# Side-chain chemistry of a minibinder against a GYD domain protein

The site on the GYD domain-containing protein from *Trebonia* sp. posed a mixed chemical problem. Its helices presented small aliphatic side chains close to both acidic and basic residues, so a binder had to cover a nonpolar surface while accommodating charges of either sign. A 74-residue minibinder was mutated in successive rounds, each variant being built on and compared with the best design so far, called the current lead. Nothing was tested in an assay; all structures and effects on binding were model predictions.

Target sequence: MSTYLYHLVQTPATLAKLIAAPEDRRQTIEPIYKAVGGSVLGFWYGVGGTDVYVLGDLPDDVVATALATRVTSSGAFSSVTTTKLLTVADMLTALGGSAATAAYRAPGEPA

Starting binder sequence: DIEWIKKQAEEHPDISYVDIIMGVIILTEAAYEKGYPDATFTLKPLKDGSAELSASYGNEEDTLILPKKKKSNQ

Co-folded model of the target and the binder:
């Protein structure tokens, strides 16, 4: 289980359809996340309404990519970007691994 | 459910994990368009090595055929 942020840019055609028939897109996507073992943590629009941000948990990178490619193939968005996020704990673990560089010293200097 | 999907991929080695995921996504979208936020899934192998993925919701059933994995000689 990992956390992913999608950034989607709606086309003018998609916005025109949503103006004609407004819908709650968070409610549309929540069942899809659930069906693949994930959950939606947040759903936002950028001011202006063209940008969509979806934060959610998904089981792995393959599931996250399958969802992203399905969304991209719909033609509703001019851009779909997927960002896999680290927790603070993940980052602290990574920083602990970099402690080997703290042992690095110039040639001829003591440890 | 991801555990159900993983189990299907293990029990049906001729059907790819990614194709099961995509089929679940497609049928979930279709169920939602008809006003059903949840569906129950079944996967049934066919004689030719393909499989029938079915979603049940309300009094309806929707079905997709998932292809048999291509053998790789590479």
């Amino acid at each position: 289980m990992s956390t992913y942020l999608y950034h989607l840019v709606q086309t003018p055609a998609t916005l025109a359809k949503l103006i004609a028939a407004p819908e709650d897109r968070r409610q549309t996507i929540e069942p899809i996340y659930k069906a693949v073992g994930g959950s939606v943590l947040g759903f936002w629009y950028g001011v202006g309404g063209t940008d969509v941000y979806v934060l959610g948990d998904l089981p792995d990178d393959v599931v996250a990519t399958a969802l992203a490619t399905r969304v991209t193939s719909s033609g509703a968005f001019s851009s779909v970007t997927t960002t896999k996020l680290l927790t603070v704990a993940d980052m602290l673990t990574a920083l602990g691994g970099s402690a080997a560089t703290a042992a690095y010293r110039a040639p001829g200097e003591p440890a | 459910d991801i555990e159900w999907i993983k189990k299907q991929a293990e029990e049906h080695p001729d059907i790819s994990y990614v194709d099961i995921i995509m089929g679940v996504i497609i049928l979930t979208e279709a169920a939602y368009e008809k006003g059903y936020p949840d569906a129950t899934f079944t996967l049934k192998p066919l004689k030719d090595g393909s499989a029938e993925l079915s979603a049940s919701y309300g009094n309806e059933e929707d079905t997709l055929i998932l292809p048999k994995k291509k053998k790789s000689n590479q």

## Round 1: I25V + E29M

The mutations I25V + E29M weakened the modelled interaction and were not kept. In the binder's second helix, Ile25 had rested against target Ile32 and Val36, while Glu29 had touched target Ile32 and formed a salt bridge with Arg70. The variant could not be placed reliably on the target. Reduced nonpolar bulk, the missing charge or both may have been responsible.

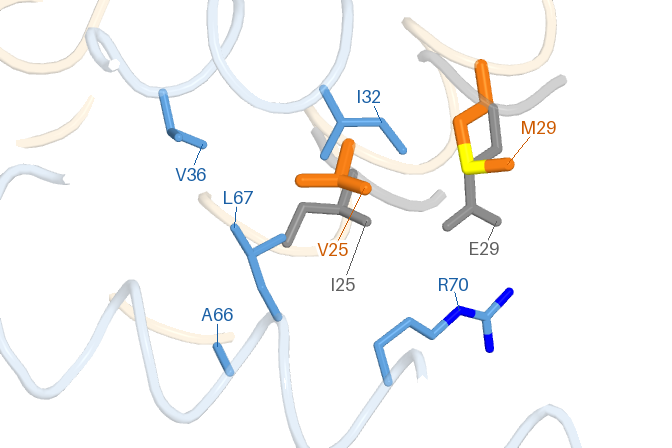
I25V + E29M near target Ile32, Val36 and Arg70, with old side chains in gray, new ones in orange and target residues in blue. The close-ups each come from a single predicted structure, whose polar contacts are dashed; the discussion ignores those that don't recur across predictions.

## Round 2: I21V

With I21V, predicted affinity rose, and the variant became the current lead. Valine, one carbon smaller than isoleucine, preserved this second-helix position's contact with target Val63. Elsewhere, binder Ile5 gained packing against target Val36, binder Tyr17 against target Asp60, and binder Ile25 against target Ala66. The smaller side chain may have let the surrounding surfaces settle closer together.

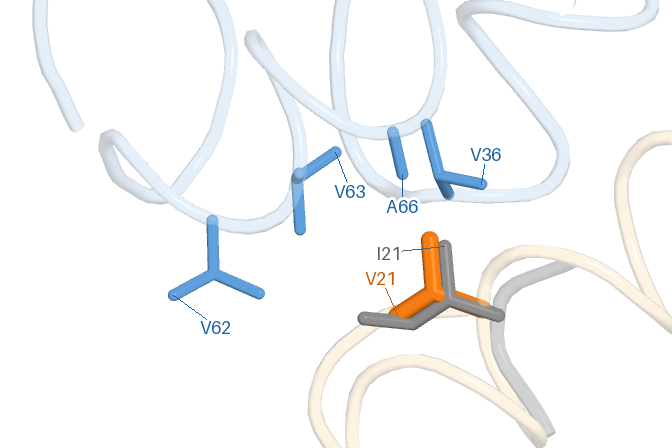
I21V with target Val36, Val62, Val63 and Ala66.

## Round 3: D1R

Predicted affinity fell with D1R, so aspartate stayed at the binder's N-terminus. Asp1 had formed a backbone-to-backbone hydrogen bond with target Ala35, whereas Arg1 only grazed that residue. Binder Ile5 also lost its contact with target Val36. Because the bond involved main-chain atoms, arginine probably acted indirectly, by shifting the start of the chain.

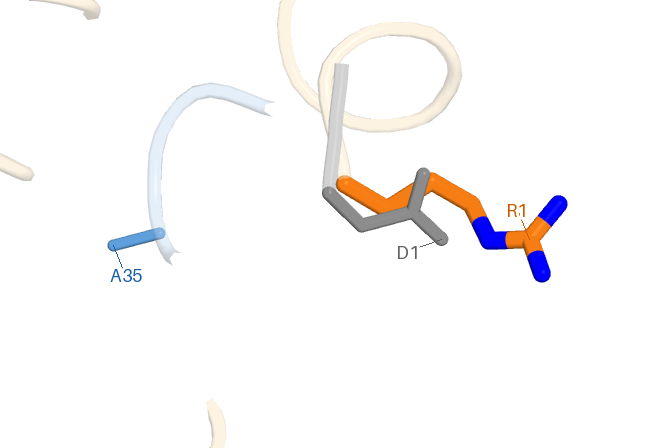
D1R beside target Ala35.

## Round 4: D38E

D38E strengthened the modelled interaction and was carried forward. Both the old and the new acid in this binder loop formed a salt bridge with target Lys34. Glutamate's extra methylene may have allowed the charges to meet with less strain, although the pairing itself was unchanged.

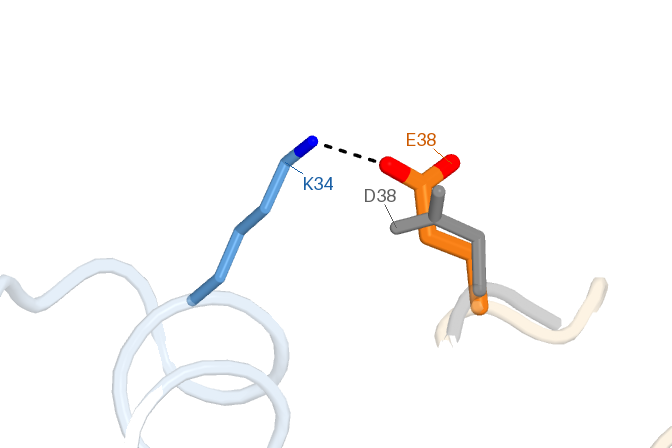
D38E beside target Lys34.

## Round 5: M22D

M22D caused a large fall in predicted affinity and was discarded. Met22, in the binder's second helix, had lain against target Ala66 and Arg70, and without it the model found no dependable binding arrangement. An acid near arginine can look attractive, but aspartate is short, costly to strip of water and poorly suited to helices. It probably could not replace methionine's flexible nonpolar surface.

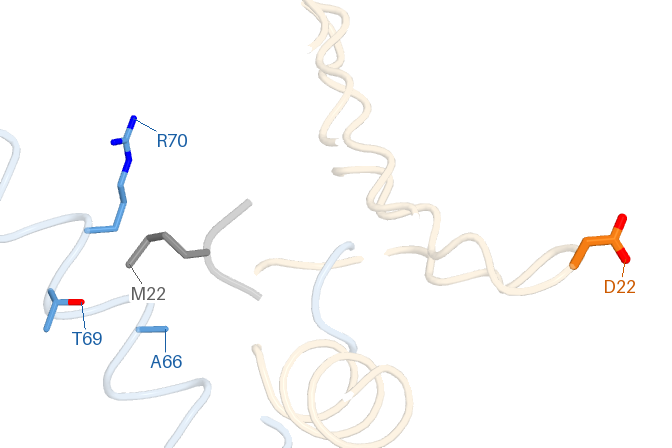
M22D, with the variant laid onto the earlier design's pose, near target Ala66, Thr69 and Arg70.

## Round 6: Y17R + E38A

The modelled interaction became much weaker with Y17R + E38A, leaving the current lead in place. Tyr17, in the binder's second helix, had hydrogen-bonded to target Asp60 and packed against Asp60, Val62 and Val63. Arginine made a salt bridge to that aspartate but gave up the packing, while binder Ala38 could not pair with target Lys34. The new ion pair apparently did not offset the combined losses.

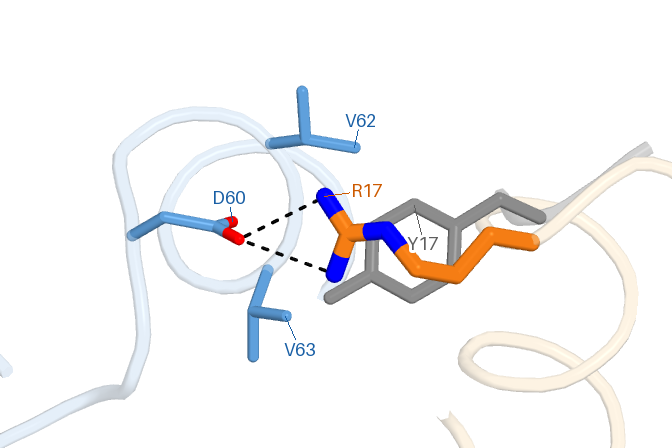
Y17R with target Asp60, Val62 and Val63.

## Round 7: D1G + E29A

Combining D1G + E29A sharply lowered predicted affinity, and neither was retained. Binder Gly1 lost the backbone hydrogen bond and merely brushed target Ala35 and Gly37. Binder Ala29 still touched target Ile32 but lost both packing and charge pairing with Arg70. A more flexible terminus and the missing salt bridge could each have contributed.

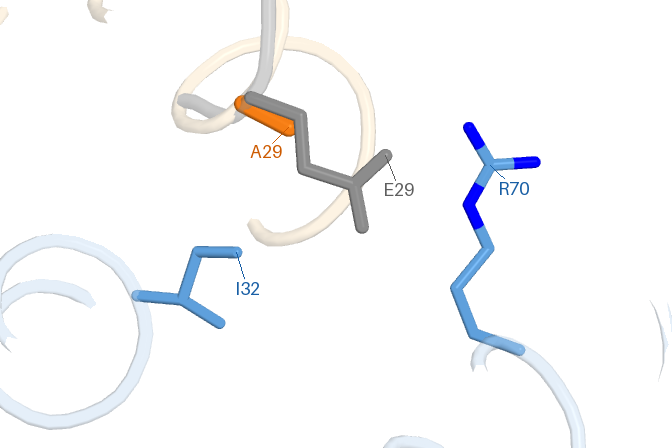
E29A with target Ile32 and Arg70.

## Round 8: K6R + K34N

Predicted affinity rose with K6R + K34N, and both mutations entered the current lead. Neither binder lysine had made a persistent target contact. Arg6, in the binder's first helix, now formed a salt bridge with target Asp60, while Asn34 in its second helix remained unengaged. The new bridge was the likelier explanation, but the mutations were not tested separately.

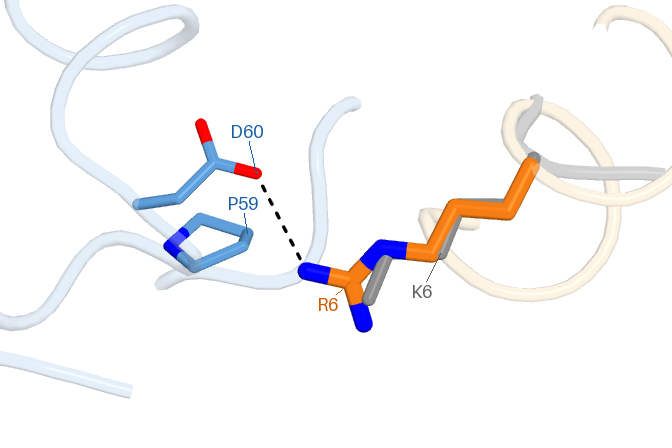
K6R near target Pro59 and Asp60.

## Round 9: Y17F + E38Q

Y17F + E38Q gave a weaker modelled interaction and was set aside. Binder Phe17 kept its ring against target Val62 and Val63 but lacked the hydroxyl that had bonded to Asp60. Neutral binder Gln38 made only marginal contact with target Lys34, and binder Ile25 lost its packing against target Ala66. Both mutations roughly preserved shape, suggesting that polar chemistry mattered at one or both positions.

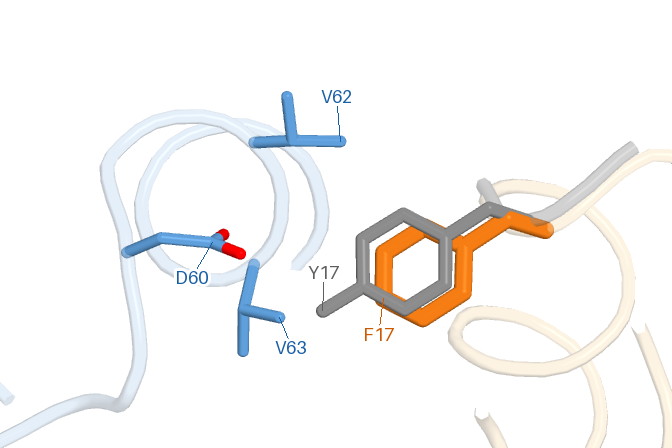
Y17F with target Asp60, Val62 and Val63.

## Round 10: M22D

When M22D was applied to the updated lead, predicted affinity again fell steeply, and methionine was kept. As before, a design with binder Met22 against target Ala66 and Arg70 gave way to one with no reliable docking. The salt bridge gained at binder Arg6 was evidently not enough to compensate.

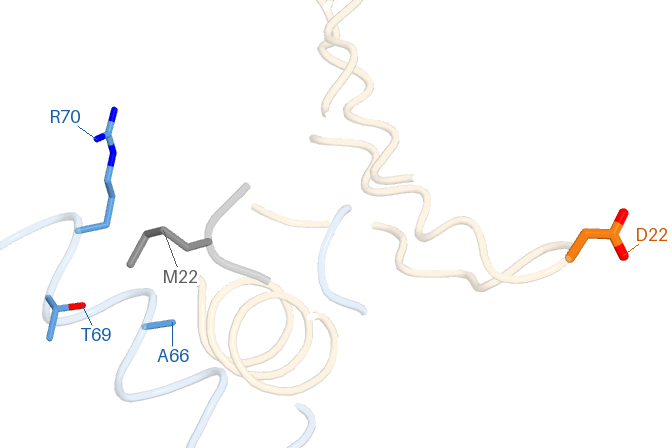
The M22D variant superimposed on the earlier design's pose, with target Ala66, Thr69 and Arg70.

## Round 11: D1W + I2L

D1W + I2L greatly weakened the modelled interaction and was dropped. Binder Trp1 lay against target Ala35 without the backbone hydrogen bond. In the binder's first helix, Ile2 had contacted target Gly37 and Pro59, but leucine reached only the proline. Binder Ile5 also came away from target Val36. Added bulk or altered branching may have unseated this end of the binder.

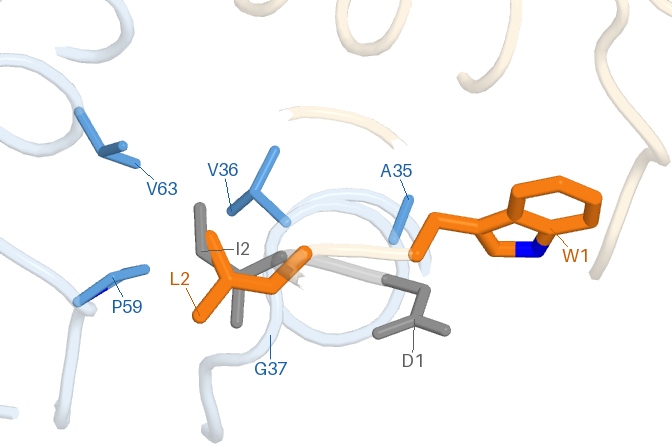
D1W + I2L with target Ala35, Val36, Gly37, Pro59 and Val63.

## Round 12: V18A + T40D

After V18A + T40D, predicted affinity rose, and the pair was adopted. Val18, in the binder's second helix, had packed against target Val62, which alanine scarcely reached. Position 40, in the binder's first strand, made no lasting target contact as either threonine or aspartate. The contacts did not explain the gain, and neither mutation could be credited alone.

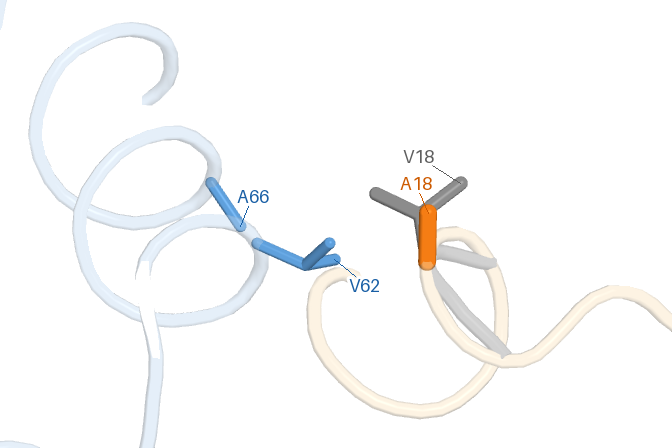
V18A near target Val62 and Ala66.

## Round 13: E29R

The charge reversal E29R lowered predicted affinity and was not carried forward. Binder Arg29 maintained contact with target Ile32 but lost glutamate's packing and salt bridge with target Arg70. This single mutation supported a role for the acid that the paired changes in rounds 1 and 7 had only suggested.

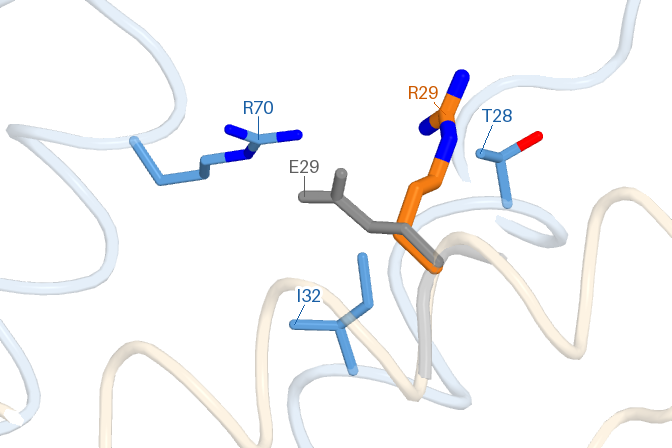
E29R with target Thr28, Ile32 and Arg70.

## Round 14: V21W + V24H

With V21W + V24H the modelled interaction grew far weaker, and the current lead stood. In the binder's second helix, Val21 had met target Val63, and Val24 had met target Ala35. The variant had no well-defined placement on the target. One or both aromatic rings probably crowded this close-fitting surface, and histidine also brought polarity to a nonpolar contact.

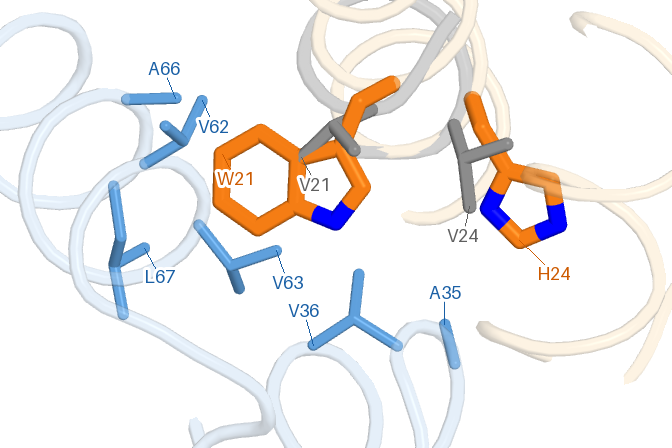
V21W + V24H with target Ala35, Val36, Val62, Val63, Ala66 and Leu67.

## Round 15: Y17H + Y32S

A large drop in predicted affinity followed Y17H + Y32S, so both tyrosines were retained. Binder His17 touched target Val62 but no longer engaged Asp60, which also lost its salt bridge to binder Arg6. Further along the binder's second helix, Ser32 only skimmed target Thr28 and Pro31, which the tyrosine had covered. New contacts of binder Val21 with target Ala66 and binder Pro37 with target Pro31 suggested a shift that failed to make up for these losses.

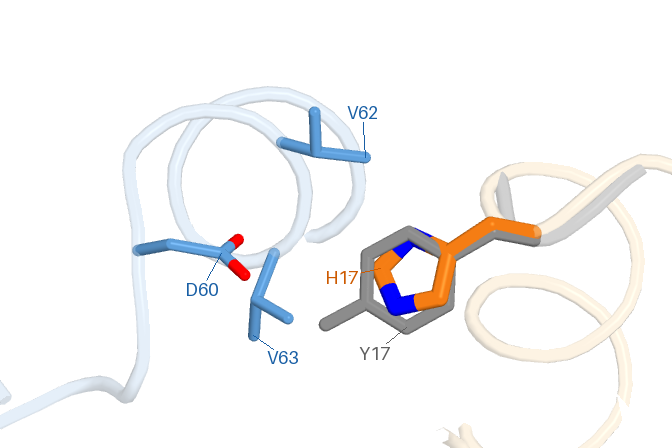
Y17H with target Asp60, Val62 and Val63.

## Round 16: M22R + Y32F

The modelled interaction weakened with M22R + Y32F, and the pair was rejected. Binder Arg22 hydrogen-bonded to target Thr69 in place of methionine's packing against Ala66 and Arg70, and binder Glu29 stopped packing against that arginine. Binder Phe32 kept contact with target Thr28 and Pro31 and added Gln27, while binder Val21 reached target Ala66. The contacts pointed to the loss of methionine as the more likely cost, though neither mutation was isolated.

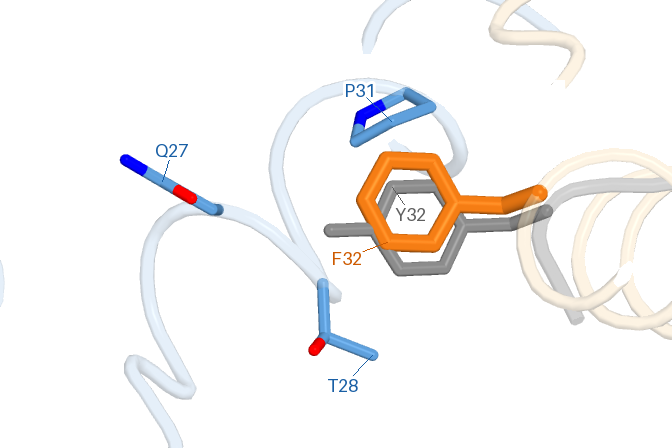
Y32F with target Gln27, Thr28 and Pro31.

## The final design

The best design was the lead from round 12, carrying K6R + V18A + I21V + K34N + D38E + T40D. Its predicted affinity was far higher than that of the starting binder, and its interface was modelled with confidence.

Final binder sequence: DIEWIRKQAEEHPDISYADIVMGVIILTEAAYENGYPEADFTLKPLKDGSAELSASYGNEEDTLILPKKKKSNQ

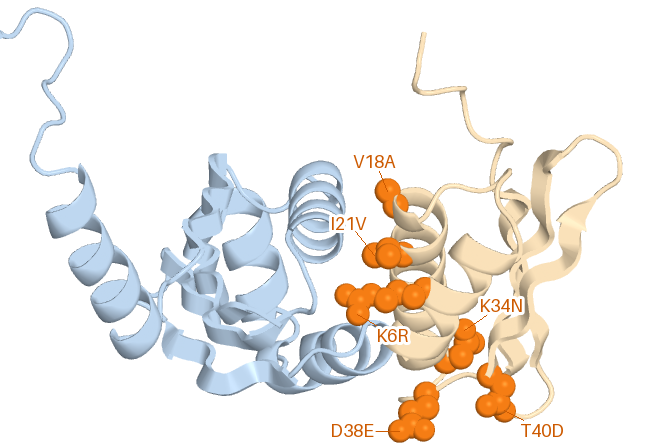
The final complex, with the target in pale blue, the binder in pale orange and side chains that differ from the start as orange spheres.

## What the predictions favored

The predictions favored a closely fitting, largely nonpolar face on the binder's second helix. Binder Val21 met target Val63, binder Met22 covered target Ala66 and Arg70, and binder Ile25 lay among target Ile32, Val36, Ala66, Leu67 and Arg70. Binder Val24, Ile26 and Thr28 completed this face, although the last two were never varied. Position 21 did best with a small branched side chain, and position 22 with a long, uncharged one.

Around this core, the favored design matched the target's charges, pairing binder Glu29 with target Arg70, binder Glu38 with target Lys34 and binder Arg6 with target Asp60. Glutamate was preferred over aspartate at position 38. Binder Tyr17 supplied both a ring for target Val62 and a hydroxyl for Asp60, while an aromatic residue at binder position 32 covered target Thr28 and Pro31. The evidence for positions 6, 17 and 32 came only from paired mutations. At the binder's N-terminus, Asp1, Ile2 and Ile5 held target Ala35 to Gly37 and Pro59, and every replacement tried for Asp1 lost its backbone hydrogen bond.

On these predictions, the changes to avoid in the binder were a charge at position 22, bulky rings introduced together at 21 and 24, removal of the acids at 29 and 38, loss of the tyrosine at 17, and disturbance of the N-terminus. Variants that gained a polar contact while giving up established packing fared worse; the model preferred charge pairing around an intact nonpolar core.